Minibinder variants against an Enterobacterales LuxR-family regulatory protein

Target, a bacterial regulatory protein of the LuxR family: MKPFYINNLPAYYRLFPKLSKREIEILSMSCAGLDRNEIAIELNISVHTVNNHFNNAVTKYELKSLCKLKALFYFVINESRANSADGLSE

Starting minibinder: SRAEIEELADRGEAYARRMARRAREIRRELLRRVAGLSPEEIERLVRRVKRRLRPDERFVVALLYGVR

Predicted starting complex, target first:
């Protein structure tokens, strides 16, 4: 079946300038409900590599946990969508 | 600012757990329901599901299928 992807990745780079492309992809997939095994399959990488990307992303934002980084991700994206006058896309 | 980021992250842990659970539920339901559907049928289903979600849950569908 077709691979999972985020169509608006350039917009997410502007919202999270510290994160690499791979880190944004992995964080986005996790926030969309994929577990680490599913992410590894989608990207054709090991779960160990997925974990390293998560750890690097958490370290870059100096947060204490992945849960806090995901909270930031959800919050920033939800704020961005609210500001985009999403009535046309609904 | 950095202090604002940490404060938002701390307040948002419960929110993040709710959103993660909701994302898994939405994804599981969509994956089950899209089996055997044409691309056009999937698009209609995704749009219908998106409209029933809370406003703050709708971006989960955008993350999964790239539909705003």
């Amino acid at each position: 079946m077709k691979p999972f992807y985020i169509n608006n990745l350039p917009a997410y780079y502007r919202l999270f300038p510290k994160l690499s492309k791979r880190e944004i992809e992995i964080l986005s997939m996790s926030c969309a409900g994929l577990d680490r095994n599913e992410i590894a399959i989608e990207l054709n990488i090991s779960v160990h590599t997925v974990n390293n990307h998560f750890n690097n992303a958490v370290t870059k934002y100096e947060l204490k946990s992945l849960c806090k980084l995901k909270a930031l991700f959800y919050f920033v994206i939800n704020e961005s969508r609210a500001n985009s006058a999403d009535g046309l896309s609904e | 600012s950095r202090a604002e980021i940490e404060e938002l992250a701390d307040r948002g842990e419960a929110y993040a757990r709710r959103m993660a659970r909701r994302a898994r539920e939405i994804r599981r339901e969509l994956l089950r329901r899209v089996a055997g559907l044409s691309p056009e049928e999937i698009e209609r289903l995704v749009r219908r599901v998106k409209r029933r979600l809370r406003p703050d849950e709708r971006f989960v569908v955008a993350l999964l299928y790239g539909v705003r």

All structures and binding outcomes here are computed predictions, with no affinity measurements behind them.

1. The binder substitutions p.Phe59Trp + p.Arg68Gln reduce predicted binding relative to the start, which remains the working design. Phe59, in helix 3, rests against target Tyr74, Ile77, Asn78 and Arg81, while terminal Arg68 only grazes the target. The variant cannot be placed reliably. Tryptophan may be too bulky here, but neither substitution is tested alone.

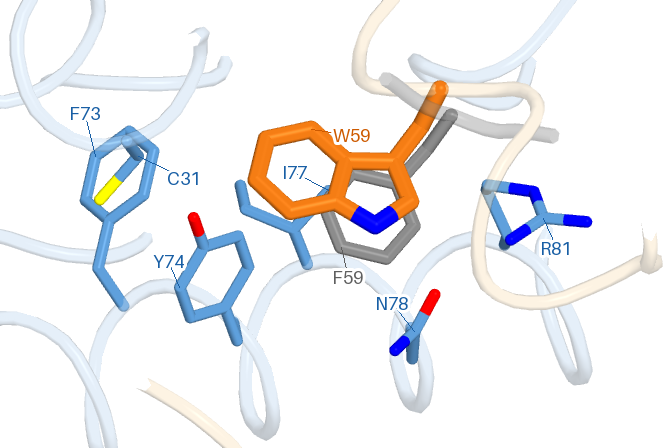
Binder p.Phe59Trp, with the old side chain gray, the new one orange and target residues, including Tyr74, Ile77 and Arg81, blue. These views use one predicted model apiece and draw its polar contacts as dashes; a bond that most other predictions lack is treated as absent in the text.

2. With p.Arg2Pro + p.Leu63Arg, predicted binding is greatly reduced. Binder Arg2, in helix 1, forms a salt bridge with target Glu62, and Leu63, in helix 3, sits against target Tyr12, Cys31 and Ala32. No dependable pose emerges, plausibly because a charge enters a largely nonpolar patch, though losing the salt bridge may contribute.

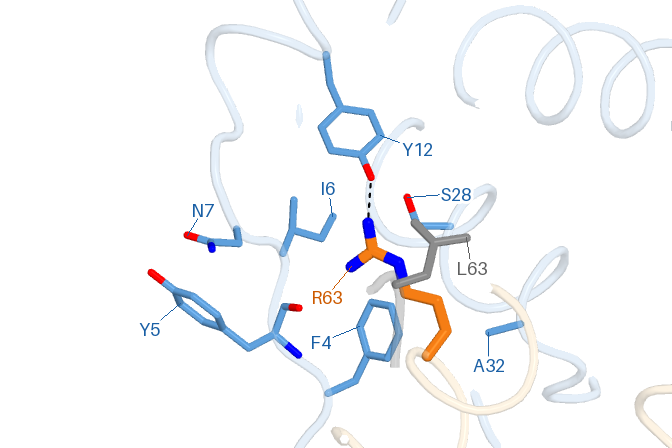
Binder p.Leu63Arg near target Phe4, Tyr12 and Ala32.

3. The p.Arg27His variant is predicted to bind far more weakly. Arg27, in helix 1, lies against target Leu34 and pairs with target Glu38. Histidine is shorter and mostly neutral, so this sequence may be left without enough charge pairing there, but the new contacts are too uncertain to tell.

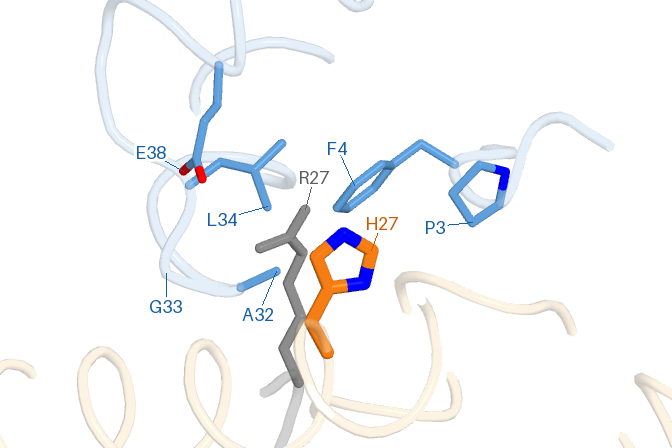
Binder p.Arg27His near target Gly33, Leu34 and Glu38.

4. Predicted binding is sharply reduced by p.Leu63Ser + p.Arg68Lys, and the binder's placement is uncertain. Lysine preserves the charge at the peripheral binder terminus. The likelier cause is small, polar serine, which cannot supply leucine's hydrophobic contact with target Tyr12, Cys31 and Ala32.

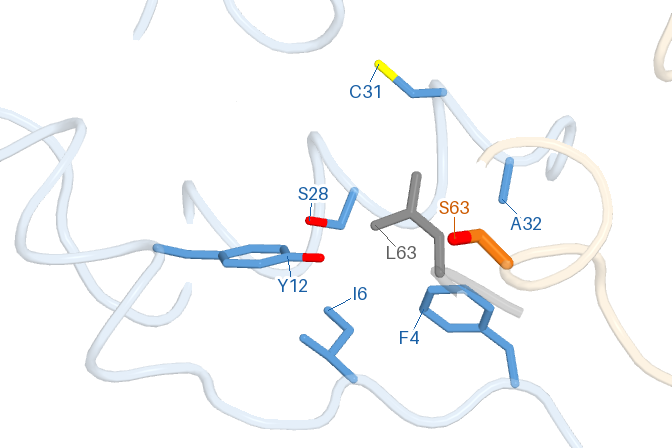
Binder p.Leu63Ser near target Tyr12, Cys31 and Ala32.

5. With p.Glu6Ala + p.Leu63Ile, predicted binding is improved, and this becomes the working design. Binder position 6, in helix 1, has only glancing contact before and after. Ile63 keeps target Ala32 but trades target Tyr12 and Cys31 for Phe4 and Ser28, while binder Phe59 gains target Cys31 and Phe73. Binder Lys50 also no longer sits near the like-charged target Arg81. Isoleucine's shape may suit this patch better, although its effect is not isolated.

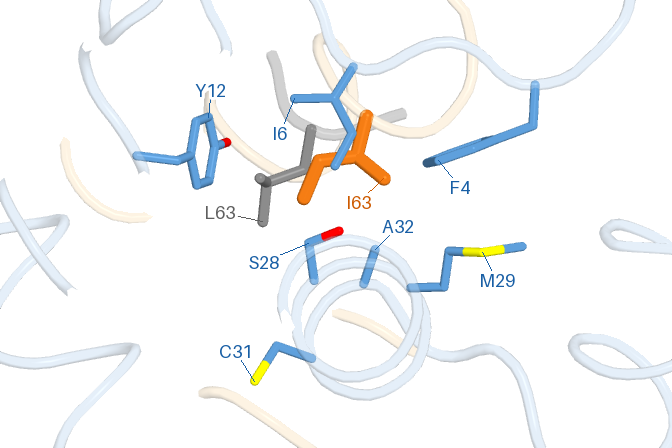
Binder p.Leu63Ile near target Phe4, Ser28 and Ala32.

6. The pair p.Asp10Ser + p.Leu64Phe reduces predicted binding. In helix 1, Ser10 gives up aspartate's salt bridge to target Lys68. In helix 3, Phe64 keeps target Ala32 and adds Leu34, but binder Phe59 exchanges target Phe73 and Ile77 for Ala32. Either the missing charge or the rearranged packing could be responsible.

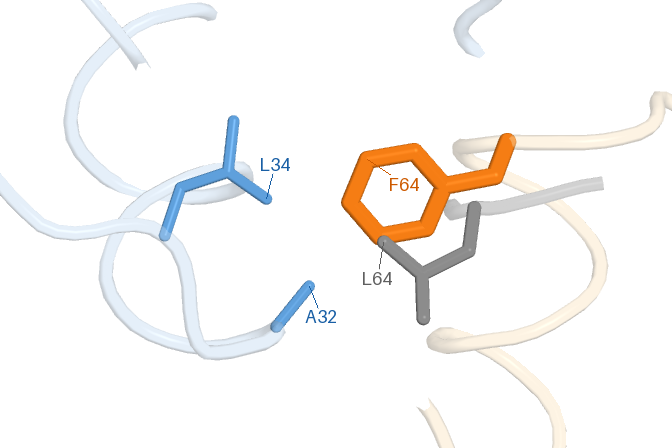
Binder p.Leu64Phe beside target Ala32 and Leu34.

7. A binder carrying p.Met19Val + p.Asp56Ser is predicted to bind much more weakly. Met19, in helix 1, leans on target Tyr74, whereas Asp56, in helix 3, only brushes target Asn78 and Arg81. The variant has no trustworthy pose. Valine's shorter reach and lower helix propensity offer one possible explanation.

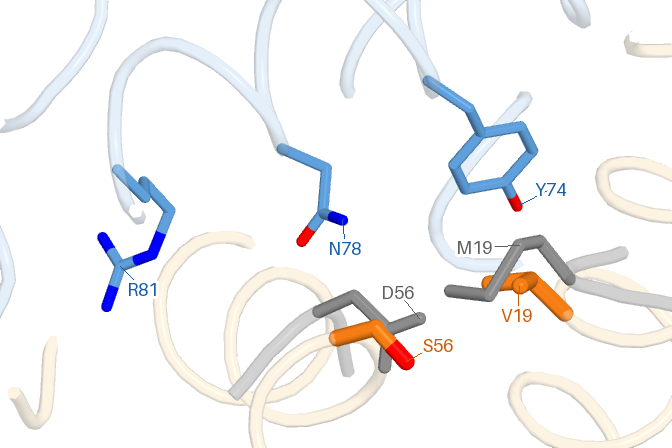
Binder p.Met19Val + p.Asp56Ser with target Tyr74, Asn78 and Arg81.

8. On its own, p.Asp10Gln reduces predicted binding. Neutral glutamine loses the salt bridge to target Lys68 and finds no lasting partner, and binder Tyr15 loses its hydrogen bond to target Asn78. Together with step 6, this suggests that a negative charge is useful at binder position 10.

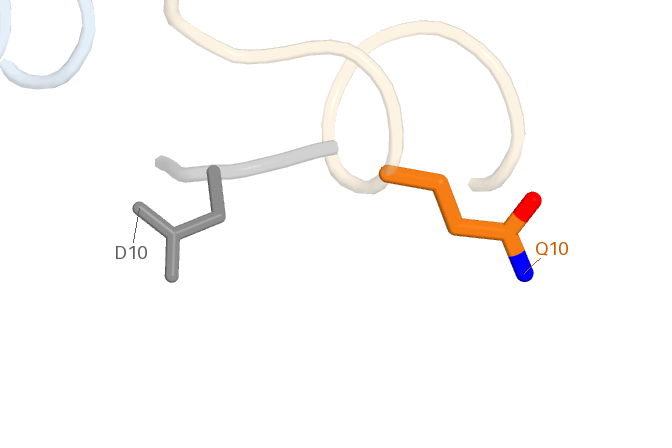
Binder p.Asp10Gln, with the old binder laid onto the new pose and no target residue close enough to draw.

9. Predicted binding is greatly reduced with p.Ala9Tyr + p.Arg58Val. Ala9, in helix 1, fits against target Lys68, while Arg58, in helix 3, has no consistent target contact. Tyrosine may overfill the space of a methyl group, or valine may destabilize its helix; the modelled complex is too uncertain to decide.

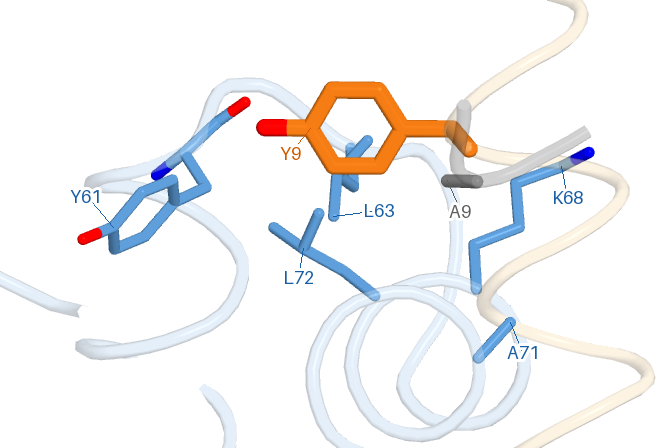
Binder p.Ala9Tyr laid onto the earlier pose, near target Leu63, Lys68 and Leu72.

10. The single substitution p.Pro55Tyr strongly reduces predicted binding. The backbone of Pro55, in helix 3, hydrogen-bonds to target Arg81, and the variant finds no convincing placement. Compact, rigid proline may set a local geometry that a large aromatic residue disturbs.

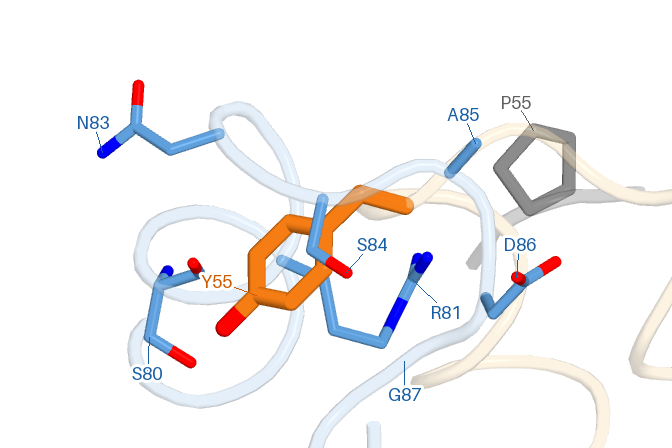
Binder p.Pro55Tyr laid onto the earlier pose, near target Ser80, Arg81 and Ser84.

11. The p.Arg27His + p.Arg68Ser variant is predicted to bind more tightly and becomes the working design. His27 stays against target Gly33 and Leu34 and replaces the salt bridge to target Glu38 with packing and a hydrogen bond. Binder Arg24 now forms salt bridges with target Asp35 and Glu38 and a hydrogen bond to the target Gly33 backbone. Binder position 68 has no stable contact either way. Arg24 may be taking over the charge pairing. The contrast with step 3 suggests that histidine's value depends on Ser68, the step 5 substitutions, or both.

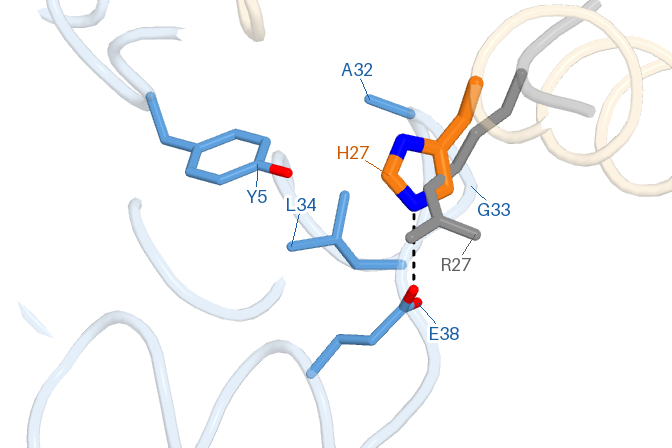
Binder p.Arg27His with target Gly33, Leu34 and Glu38.

12. With p.His27Arg + p.Phe59Ala, predicted binding is sharply reduced. Arg27 restores its salt bridge to target Glu38, but Ala59 cannot reproduce phenylalanine's packing against target Cys31, Phe73, Tyr74 and Ile77. The binder shifts, and its Asp10 and Glu13 lose their salt bridges to target Lys68. Removing the ring is probably the larger cost, since earlier working designs accommodate Arg27.

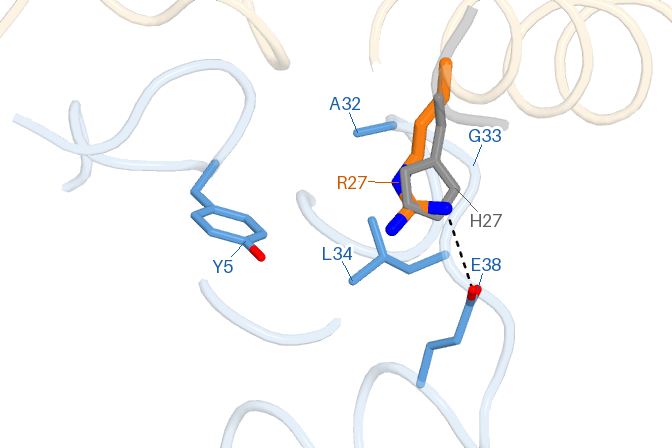
Binder p.His27Arg with target Gly33, Leu34 and Glu38.

13. Predicted binding is reduced by p.Leu64Val + p.Tyr65Trp, both in helix 3. The shorter Val64 retains target Leu34 but loses Ala32, and Trp65 does not keep tyrosine's contact with target Pro3. Either loss of nonpolar contact could account for the result.

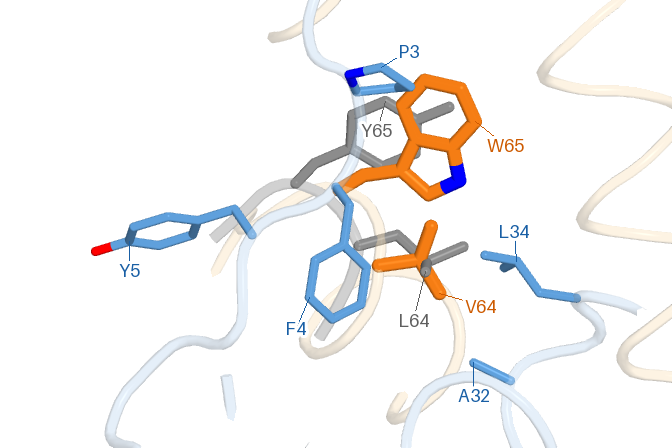
Binder p.Leu64Val + p.Tyr65Trp near target Pro3, Ala32 and Leu34.

14. The p.Phe59Leu + p.Leu64Phe variant is predicted to bind far more weakly, and its pose is unresolved. Leu59 removes the ring facing target Phe73 and Tyr74, while Phe64 adds bulk beside target Ala32 and Leu34. Both residues remain hydrophobic, so shape appears to matter at one or both sites.

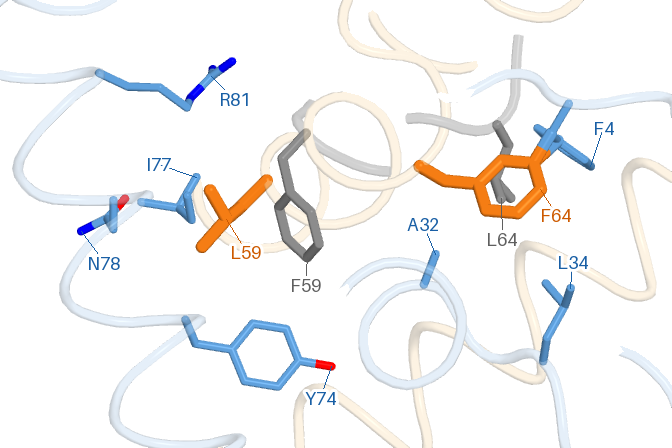
Binder p.Phe59Leu + p.Leu64Phe near target Ala32, Leu34, Tyr74 and Ile77.

15. Introducing p.Ala23Ser in helix 1 greatly reduces predicted binding. Serine keeps alanine's contact with target Ala32 and adds a hydrogen bond to the target Cys31 backbone, so the contacts do not explain the loss. Burying a hydroxyl may cost more than that bond returns.

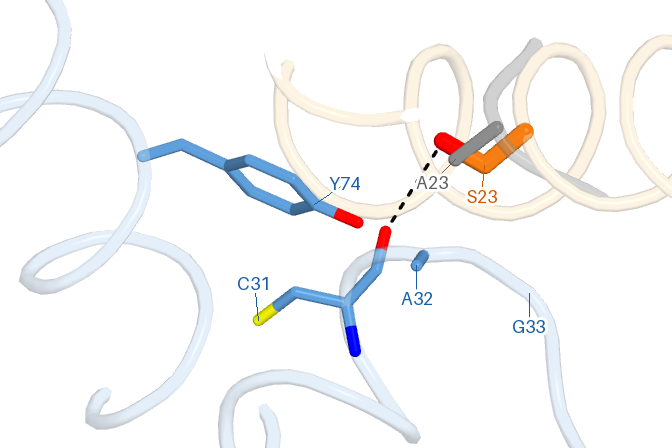
Binder p.Ala23Ser beside target Cys31, Ala32 and Gly33.

16. Predicted binding is much reduced with p.Leu64Ile + p.Gly66Leu. Leu64 lies against target Ala32 and Leu34, and Gly66, in the terminal loop, skims target Asn7. The variant cannot be positioned with confidence. Branching near the backbone may fit poorly at 64, as with valine, or the loop may need glycine's flexibility.

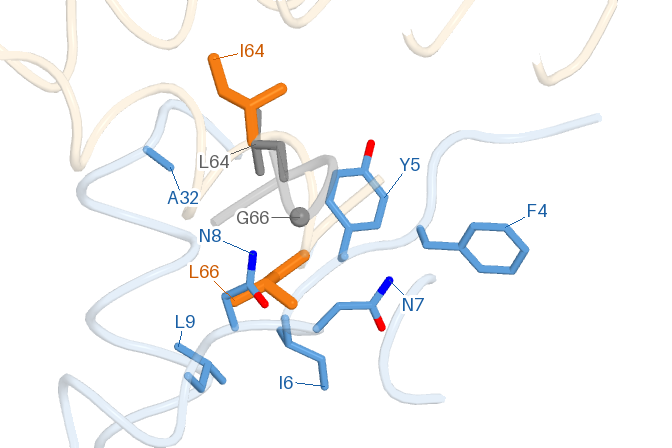
Binder p.Leu64Ile + p.Gly66Leu laid onto the earlier pose, near target Phe4, Asn7 and Ala32.

17. The helix 1 pair p.Ala20Leu + p.Val34Trp strongly reduces predicted binding. Leu20, like alanine, makes only marginal contact around target Lys70 and Tyr74. Trp34 reaches target Lys2 and Pro3, where valine has no partner. However, binder Arg24 loses its hydrogen bond to target Gly33 and its salt bridges to target Asp35 and Glu38, which may outweigh the added packing.

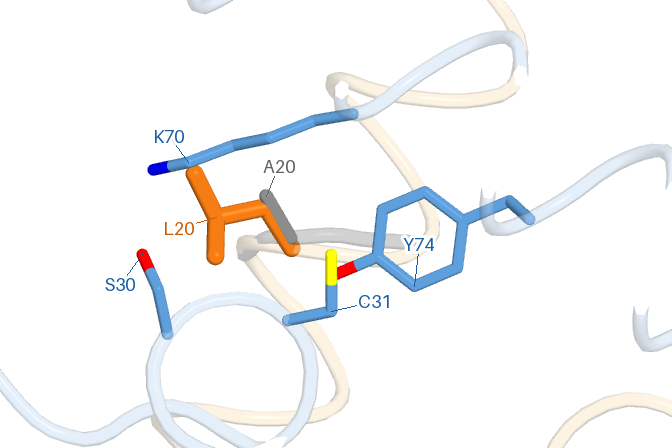
Binder p.Ala20Leu near target Ser30, Cys31, Lys70 and Tyr74.

18. With p.Arg58His in helix 3, predicted binding is improved, and the substitution joins the working design. Neither side chain contacts the target consistently, although binder Ile63 regains contact with target Phe4. The effect may be indirect, as contacts at position 58 do not explain it.

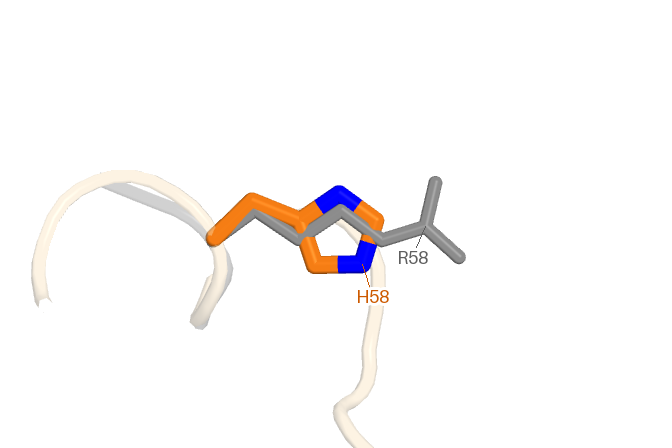
Binder p.Arg58His, with no target residue close enough to draw.

The best design comes from step 18 and carries p.Glu6Ala + p.Arg27His + p.Arg58His + p.Leu63Ile + p.Arg68Ser. It is predicted to bind far more tightly than the start, through a confidently modelled interface.

Final sequence: SRAEIAELADRGEAYARRMARRAREIHRELLRRVAGLSPEEIERLVRRVKRRLRPDEHFVVAILYGVS

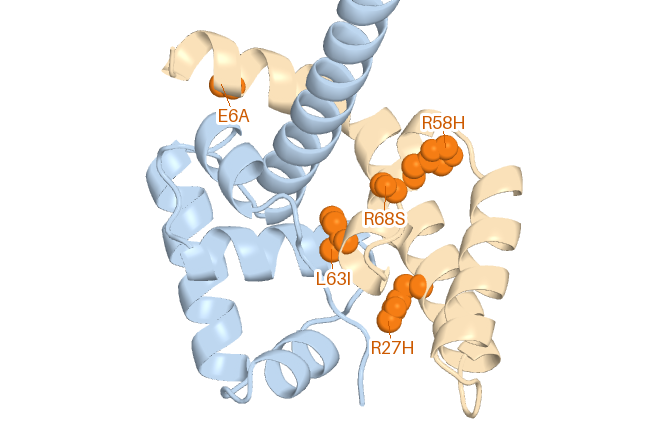
The whole final complex, with the target pale blue, the binder pale orange and side chains that differ from the start as orange spheres.

The predictions favor a closely fitted hydrophobic center. On binder helix 3, that means Phe59 against target Phe73 and Tyr74, Ile63 against target Phe4, Tyr12, Ser28 and Ala32, and Leu64 against target Ala32 and Leu34. The backbones of Ile63 and Leu64 also hydrogen-bond to target Tyr5 and Phe4, respectively, while binder Pro55 and Tyr65 meet target Arg81 and Pro3. On helix 1, binder Tyr15, Ala16, Met19 and Ala20 surround target Tyr74.

Around this center, the predictions favor complementary polar groups. Binder Arg24, His27 and Arg28 face the target's acidic Asp35 and Glu38 patch, with histidine favored only alongside other substitutions. Acidic residues suit the region near target Lys68, where binder Glu13 holds the final salt bridge.

Single substitutions argue against serine at binder position 23, tyrosine at 55 and losing the charge at 10. Paired substitutions argue, less firmly, against polar residues at 63, larger side chains at 9, 20 or 66, and reshaping Met19, Phe59, Leu64 or Tyr65.